# Shaping a nanobody interface with Hfq

Hfq is a bacterial RNA-binding protein that helps small regulatory RNAs pair with messenger RNAs. The site considered here spans the end of a helix, adjoining strands and their loops, with small hydrophobic side chains set among charged ones.

Target sequence: MMKNQINAQDQFLNKVRRDRSPVVVELTAGRKLEGVIHSFDNFCLILRSKGDELIYKHAISSITTGEKIELFEEK

Starting nanobody: EVQLVESGGGLVQPGGSLRLSCAASGRTSSIYYMGWFRQAPGKGRELVASILWANDDTYYPDSVEGRFTISRDNAKRMVYLQMNSLRAEDTAVYYCAAHVRRSNGYFTKYWGQGTQVTVSS

Structure prediction before any mutation:
Amino acid sequence: MMKNQINAQDQFLNKVRRDRSPVVVELTAGRKLEGVIHSFDNFCLILRSKGDELIYKHAISSITTGEKIELFEEK
Amino acid sequence: EVQLVESGGGLVQPGGSLRLSCAASGRTSSIYYMGWFRQAPGKGRELVASILWANDDTYYPDSVEGRFTISRDNAKRMVYLQMNSLRAEDTAVYYCAAHVRRSNGYFTKYWGQGTQVTVSS
Repeated sequence: MMKNQINAQDQFLNKVRRDRSPVVVELTAGRKLEGVIHSFDNFCLILRSKGDELIYKHAISSITTGEKIELFEEK
Repeated sequence: EVQLVESGGGLVQPGGSLRLSCAASGRTSSIYYMGWFRQAPGKGRELVASILWANDDTYYPDSVEGRFTISRDNAKRMVYLQMNSLRAEDTAVYYCAAHVRRSNGYFTKYWGQGTQVTVSS
């Protein structure tokens, strides 16, 4: 269990990206954006809606999906 | 409130084809995304096709790429999954899913009841 700890951020982002689950991205200034996460790296993500937006992770307050995300853990 | 009803499942031989349908009803004007998931016995649900309403962007995982095709009819609020070259490992309950934008700007995910697809030699 502890040897295989997985970054919760990566689990969340990969799950919504893999499932193409739409998300709402709330920026620290309070603005909300919606779309599907196309890709991400350590610093930013690409949010796709009608077009693509590059969003720097440091500007994000939260990312919300319409479903519960089951994080990977030892069974 | 959105209701999803799948149809078109059944028994088919390997190499065969099936077309699944998903009818959406209720407050469908705010549908943002629709997709097909499947769940084999003892496994979790996995996405097999999706379509984004804004630009008709489609996605397929490698396991079905080239064999499955999602399409939609906006006027009828219908989404279809054409499944070709079916294999035994495609046996599963297939669920239609939709993400609907709520008035507060967040999404709610709705599921259909599922339709059984059995591929048996």

Numbering is sequential along each chain and follows no antibody scheme. All structures and effects on binding described here come from computation, not experiment. Each design is compared with the parent sequence, the best one so far, and every substitution is in the binder.

## CDR3 and the patch around target Pro22

Under Asn55Trp, Phe107Val and Lys109Glu, predicted affinity moves sharply downward. No reliable binding mode emerges, so only the old contacts offer clues. Binder Asn55 merely grazes the target, but Phe107 rests on target Pro22, Val24 and Glu34, and Lys109 forms a salt bridge with target Glu67. Valine would cover less surface, and glutamate would bring like charges together.

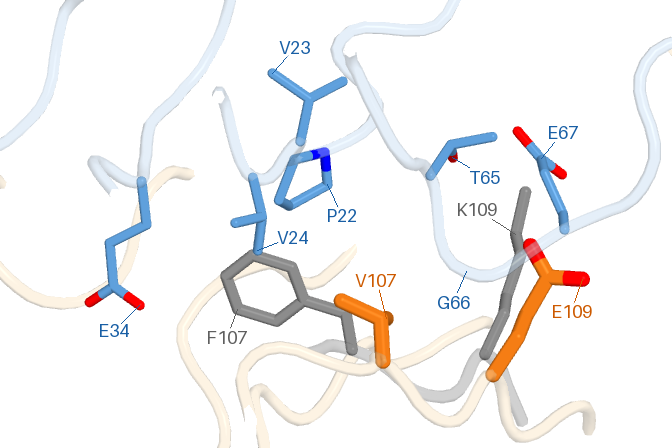
Phe107Val and Lys109Glu overlaid on the parent pose near target Pro22, Val24 and Glu67, with old side chains gray, new ones orange and target residues blue. Only one of the repeated predictions is pictured each time, with dashes for its possible hydrogen bonds; some don't hold up in repeat predictions, and the text doesn't count them.

With Tyr32Leu and Leu52Phe, the binder is predicted to bind far more weakly than the parent sequence. Its placement becomes uncertain. In CDR1, Tyr32 lies against target Pro22, a favorable ring-on-ring pairing that leucine cannot reproduce. In CDR2, Leu52 only brushes target Ser49, and a rigid phenyl ring may fit poorly there.

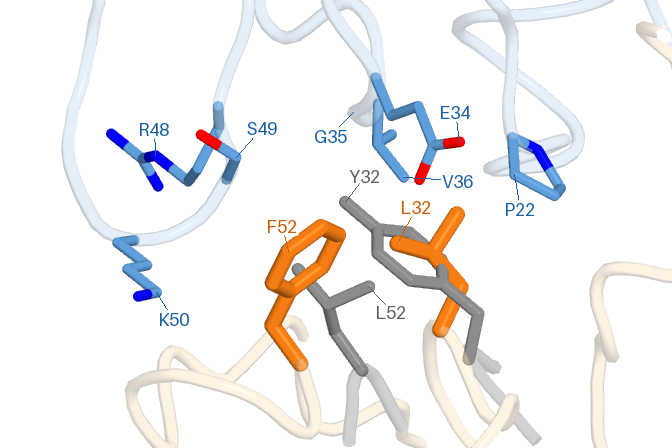
Tyr32Leu and Leu52Phe beside target Pro22, Val36 and Ser49.

Adding Phe107Met and Lys109Asn should make binding much weaker. The model finds no dependable complex. Methionine is hydrophobic but lacks the flat face that Phe107 offers target Pro22 and Val24, while neutral asparagine cannot keep the salt bridge to target Glu67. Either loss could be responsible.

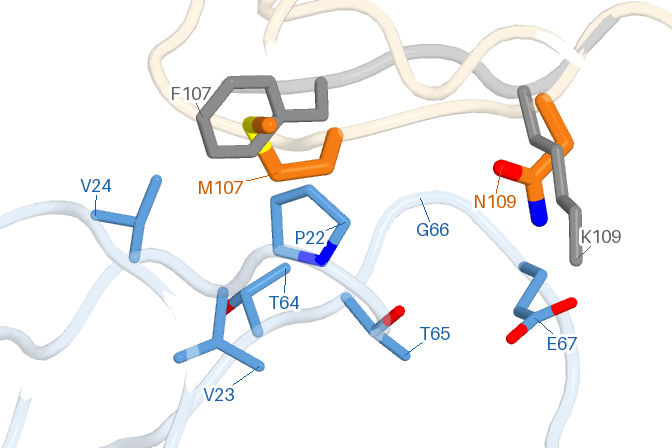
Phe107Met and Lys109Asn overlaid on the parent pose near target Pro22, Val24 and Glu67.

Under Tyr32Leu, Tyr59Gln and Tyr106Trp, expected affinity falls steeply. Three contacting tyrosines go at once, and the pose is unresolved. Besides Tyr32 on target Pro22, the parent has Tyr59 against target Arg20 and Tyr106 against target Val24 and Thr64. Binder Tyr106 also hydrogen bonds to target Lys32, which the larger, hydroxyl-free tryptophan may be unable to do.

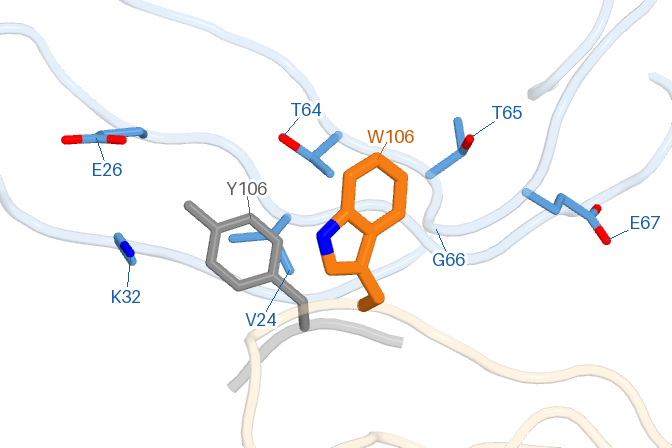
Tyr106Trp beside target Val24, Lys32 and Thr64.

The design with Tyr32Trp and Phe107Tyr is modelled to bind far more weakly than its parent. Both positions stay aromatic, yet no credible pose results. Since both original rings touch target Pro22, this patch may have little room for a second fused ring or an extra hydroxyl.

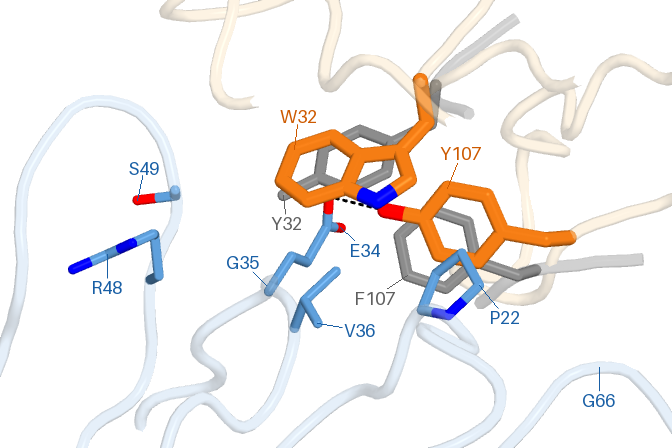
Tyr32Trp and Phe107Tyr around target Pro22 and Glu34.

## CDR2 and the neighboring loops

Adding Ala54Ile should make binding tighter. Alanine at this CDR2 position hardly reaches target Lys50, whereas isoleucine packs against it, and binder Leu52 gains contact with target Val36. Lysine has a long hydrocarbon stem beneath its charge, which plausibly suits an aliphatic neighbor. This design becomes the parent sequence.

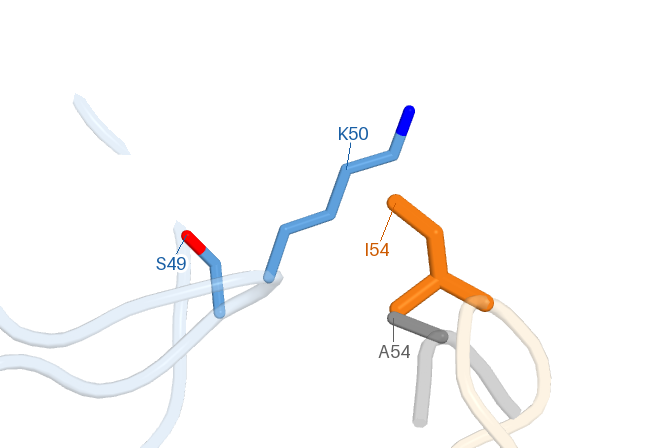
Ala54Ile beside target Ser49 and Lys50.

Under Tyr59Phe and Arg101Met, computed affinity drops sharply. The complex is no longer well defined. Phenylalanine retains the ring that meets target Arg20, but methionine cannot replace the salt bridge from binder Arg101 to target Glu34. The lost charge is a likely cause, although the pair is not separated.

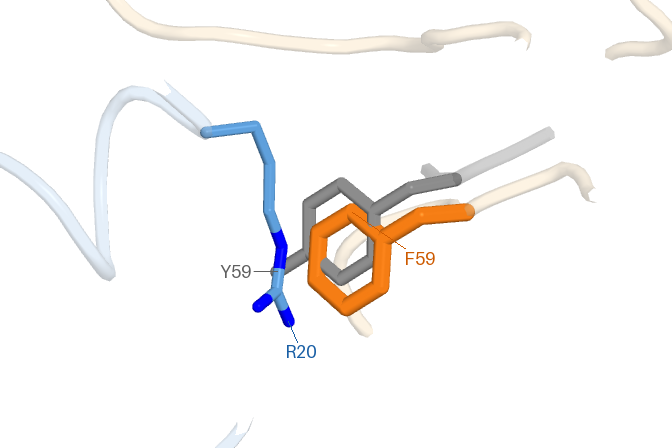
Tyr59Phe beside target Arg20.

With His99Lys alone, the binder is expected to bind far more weakly than the parent sequence. In CDR3, His99 sits against target Ser21 and Pro22, and lysine yields no trustworthy pose. A compact, largely neutral ring probably fits this spot better than a long, charged chain.

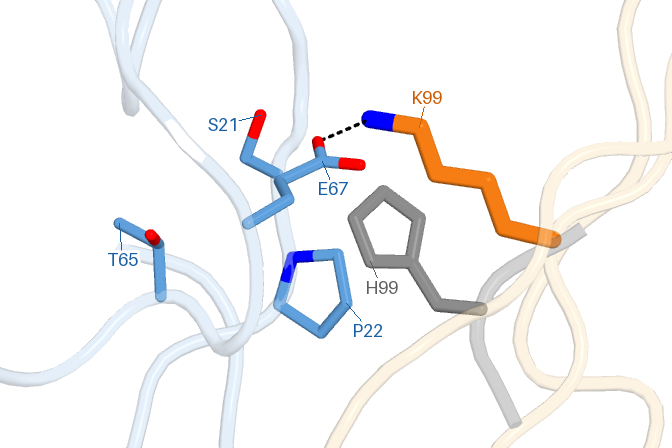
His99Lys near target Ser21, Pro22 and Glu67.

Adding Tyr32Gly, Asn55Thr and Lys109Phe should weaken binding greatly. The model cannot place this binder with confidence. Glycine removes the ring that now touches target Pro22 and Glu34, threonine may miss Asn55's hydrogen bond to the backbone of target Ser49, and phenylalanine offers target Glu67 no countercharge.

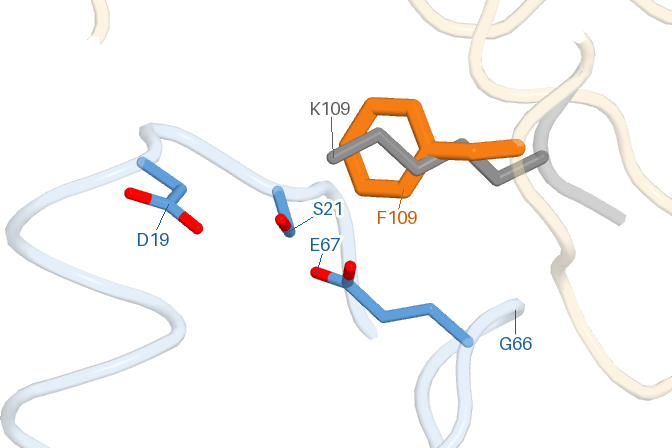
Lys109Phe overlaid on the parent pose near target Gly66 and Glu67.

Under Ile54Tyr and Phe107Ile, predicted affinity moves far downward. No settled pose remains. Tyrosine puts a bulky ring where Ile54 meets target Lys50, and branched isoleucine replaces the flat ring spanning target Pro22, Val23, Val24 and Glu34. Shape may matter at either position.

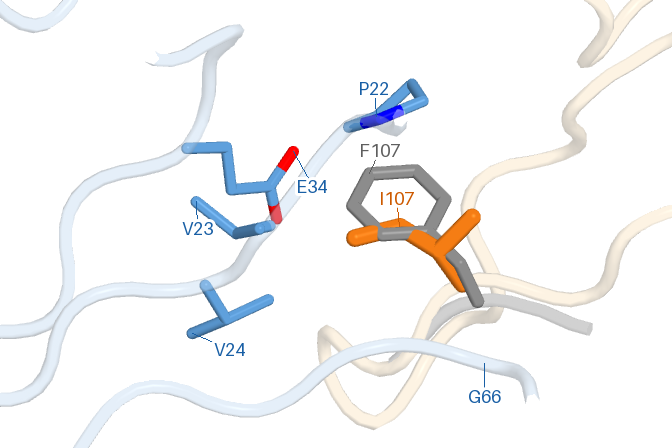
Phe107Ile beside target Pro22, Val23, Val24 and Glu34.

## The surface facing target Arg20

With Tyr33Leu, Trp53Val and Ser103Pro, the binder is predicted to bind far more strongly than the parent sequence. Binder Tyr33 hydrogen bonds to the backbone of target Asp19 and leans on target Arg20 and Pro22, whereas leucine only skims target Arg20 and Val36. Positions 53 and 103 make no lasting target contact before or after.

Elsewhere, binder Ser50 gains packing and Asp57 a backbone hydrogen bond with target Arg20, and binder Tyr32 reaches target Gly35. Some CDR3 contacts lapse, including the hydrogen bond from Tyr106 to target Lys32. The smaller residue at 33 may let CDR2 settle around the arginine, and proline may stiffen CDR3, but no single substitution can be credited. All three enter the parent sequence.

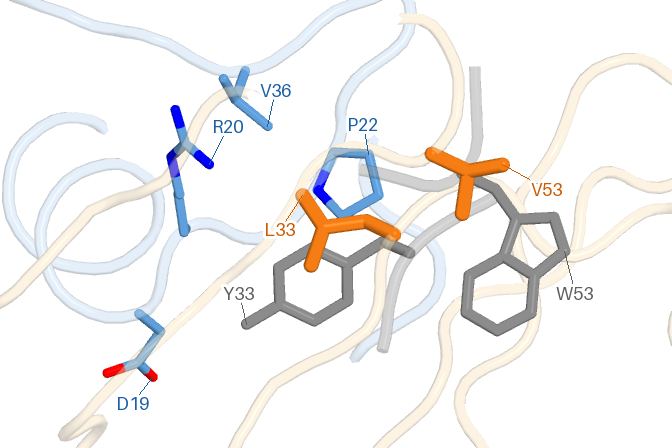
Tyr33Leu and Trp53Val with target Asp19, Arg20, Pro22 and Val36.

Adding Met34Val and Tyr59Met should tighten binding. Binder position 34 has no persistent target contact in either form, and Met59 lies against target Arg20 as tyrosine does. Binder Leu33 now packs on that arginine too, while Tyr106 regains its hydrogen bond to target Lys32. Binder His99 recovers contact with target Ser21 but loses a hydrogen bond to target Glu67. The benefit may come from a subtle reseating of the loops, and both substitutions are carried forward.

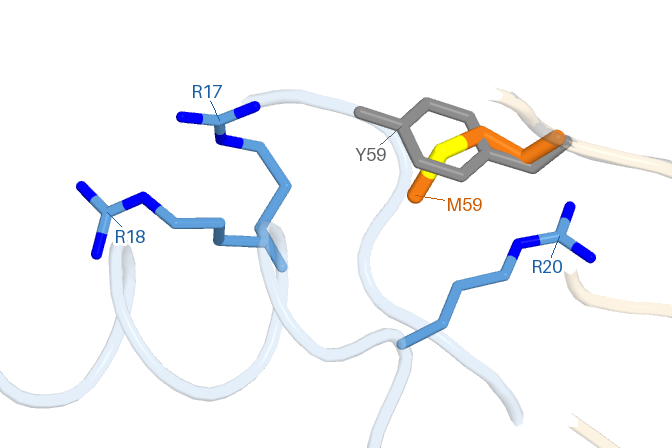
Tyr59Met near target Arg17, Arg18 and Arg20.

## The central CDR2 and CDR3 contacts

Under Leu52Tyr and Phe107Val, expected affinity declines steeply. The binding mode is undetermined. Binder Leu52 now rests on target Ser49, where tyrosine may be too large, and valine again shortens the side chain covering target Pro22, Val24 and Glu34.

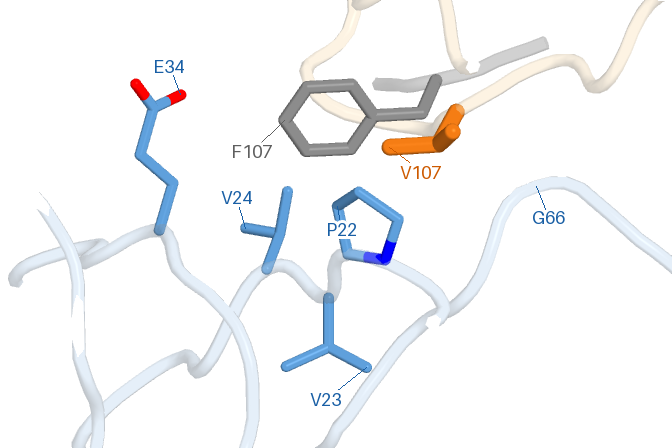
Phe107Val overlaid on the parent pose near target Pro22, Val24 and Glu34.

The design with Phe107Tyr and Lys109Phe is computed to bind far more weakly than its parent. It also lacks a convincing pose. Tyrosine brings a hydroxyl to the largely nonpolar patch at target Pro22 and Val24, and phenylalanine removes the salt bridge to target Glu67. Extra aromatic surface seems a poor trade for that charge pair.

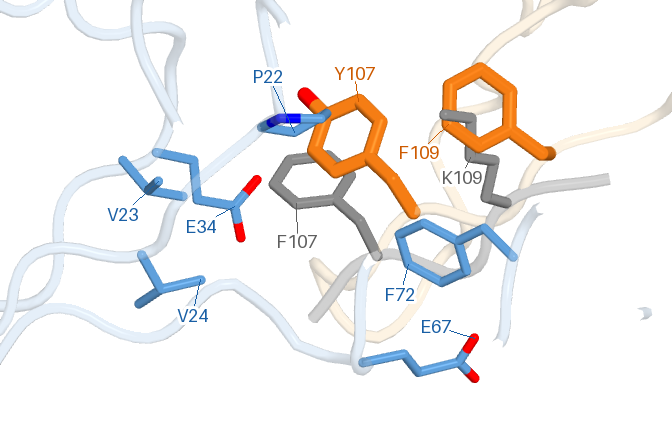
Phe107Tyr and Lys109Phe near target Pro22, Val24 and Glu67.

Adding Leu52Asn alone should make binding much weaker. Leucine packs against target Ser49, but the similarly sized, polar asparagine holds no stable target contact. Binder Tyr32 also loses target Glu34 and Gly35, and binder Leu33 loses target Arg20. This suggests that the leucine helps seat CDR1 as well as making its own contact.

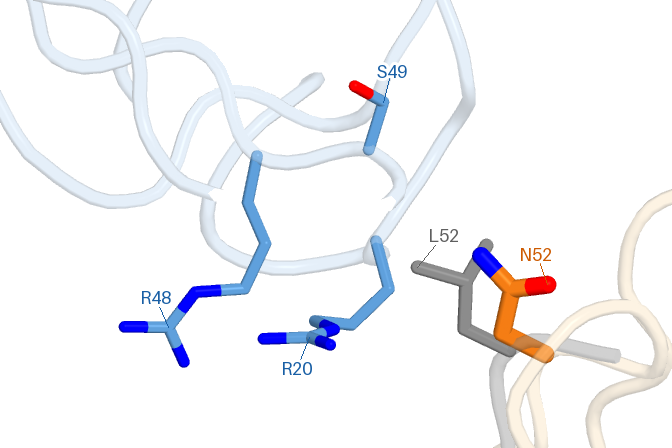
Leu52Asn near target Arg20, Arg48 and Ser49.

Under Ser50Arg and Phe107Ile, modelled affinity moves sharply downward. No firm pose is found. Binder Ser50 touches and hydrogen bonds to target Arg20, so an arginine here would probably crowd and repel its partner. Isoleucine also removes the ring over target Pro22 and Val24, leaving two possible causes.

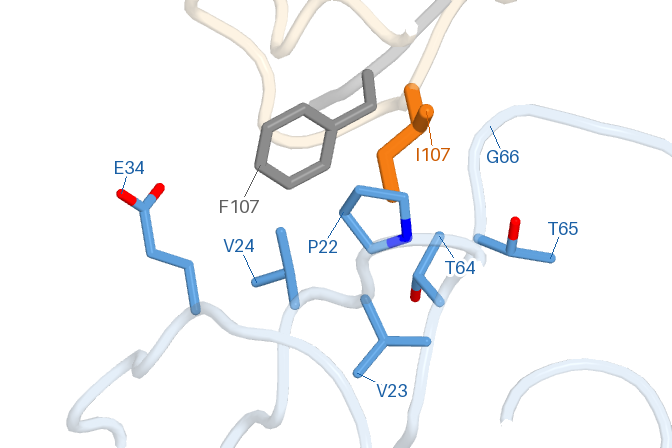
Phe107Ile overlaid on the parent pose near target Pro22, Val24 and Glu34.

With Tyr32Ser and Leu52Met, the binder is predicted to bind more weakly than the parent sequence. Methionine extends Leu52's contact with target Ser49 to target Arg20, Val36 and Arg48. Serine, however, scarcely meets target Pro22, where Tyr32 covers Pro22, Glu34 and Gly35. Binder Tyr106 also loses its contacts with target Val24 and Lys32. Broader packing at one position apparently fails to offset these losses.

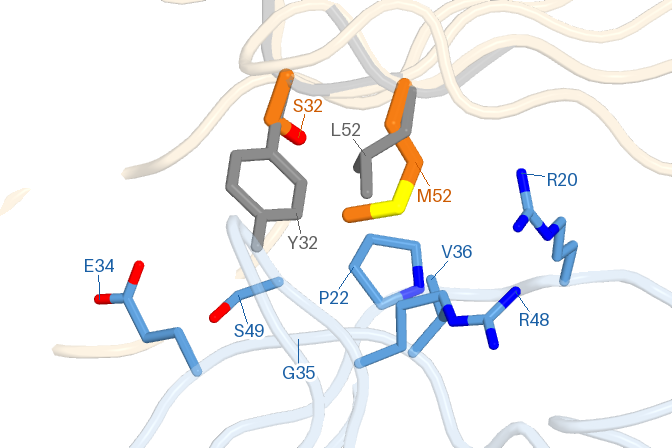
Tyr32Ser and Leu52Met among target Arg20, Pro22, Glu34, Val36 and Ser49.

Adding His99Arg and Lys109Asn should make binding far weaker. Arginine keeps histidine's contacts with target Ser21 and Pro22, packs on target Arg20 and hydrogen bonds to the backbone of target Asp19 and Arg20. Asparagine trades the salt bridge with target Glu67 for a hydrogen bond. Binder Asp57 gains packing on target Arg48, but framework Phe37 loses target Asp19, and Tyr106 loses target Val24 and Lys32. The new hydrogen bonds seem to come at the cost of the wider fit.

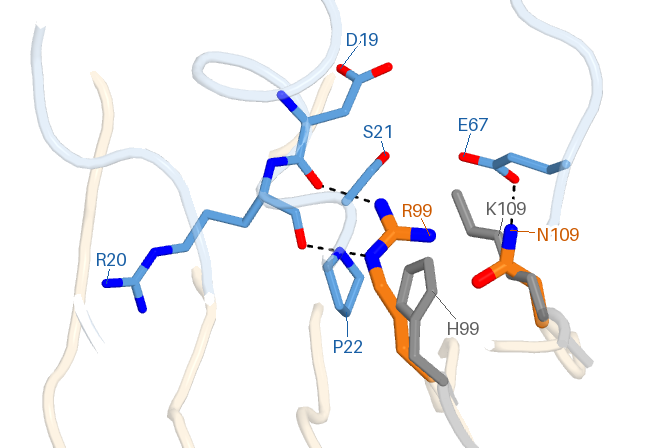
His99Arg and Lys109Asn near target Asp19, Arg20, Pro22 and Glu67.

## The assembled interface

The best design overall carries Tyr33Leu, Met34Val, Trp53Val, Ala54Ile, Tyr59Met and Ser103Pro. It has a confidently modelled interface and is predicted to bind far more strongly than the starting nanobody.

Final sequence: EVQLVESGGGLVQPGGSLRLSCAASGRTSSIYLVGWFRQAPGKGRELVASILVINDDTMYPDSVEGRFTISRDNAKRMVYLQMNSLRAEDTAVYYCAAHVRRPNGYFTKYWGQGTQVTVSS

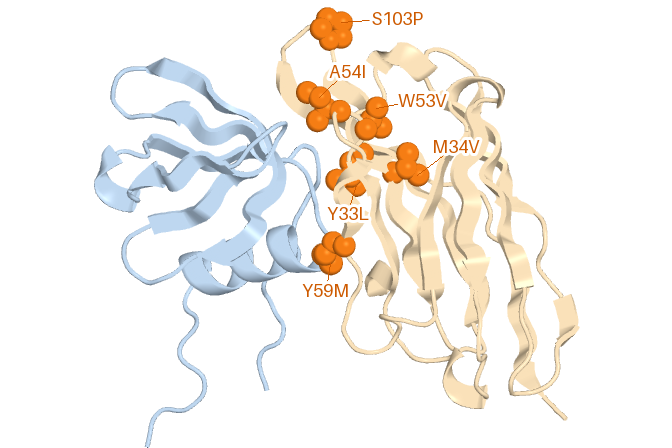
The final complex, with Hfq pale blue, the binder pale orange and side chains that differ from the start as orange spheres.

The predictions favor rings around target Pro22 and Val24, supplied by binder Tyr32, His99, Tyr106 and Phe107. They also favor positive charges at binder 101 and 109, opposite target Glu34 and Glu67. Among these positions only His99 is changed in isolation, so the case for the others rests on their contacts and on combined substitutions.

Around target Arg20, the favored arrangement is aliphatic packing from binder Leu33 and Met59, a small hydrogen-bonding Ser50, and an acidic Asp57 that pairs with both target Arg20 and Arg48. Framework Phe37 and Leu47 rest on target Asp19. The target loop at Ser49 and Lys50 suits hydrophobic Leu52 and Ile54, with binder Asn55 hydrogen bonding to its backbone.

The predictions argue against a polar or aromatic residue at binder 52, a long basic one at 50 or 99, replacing Tyr32 or Phe107, and giving up the CDR3 salt bridges. They favor modest reshaping around these anchors, judged by the fit of the whole interface more than by the contacts of any one side chain.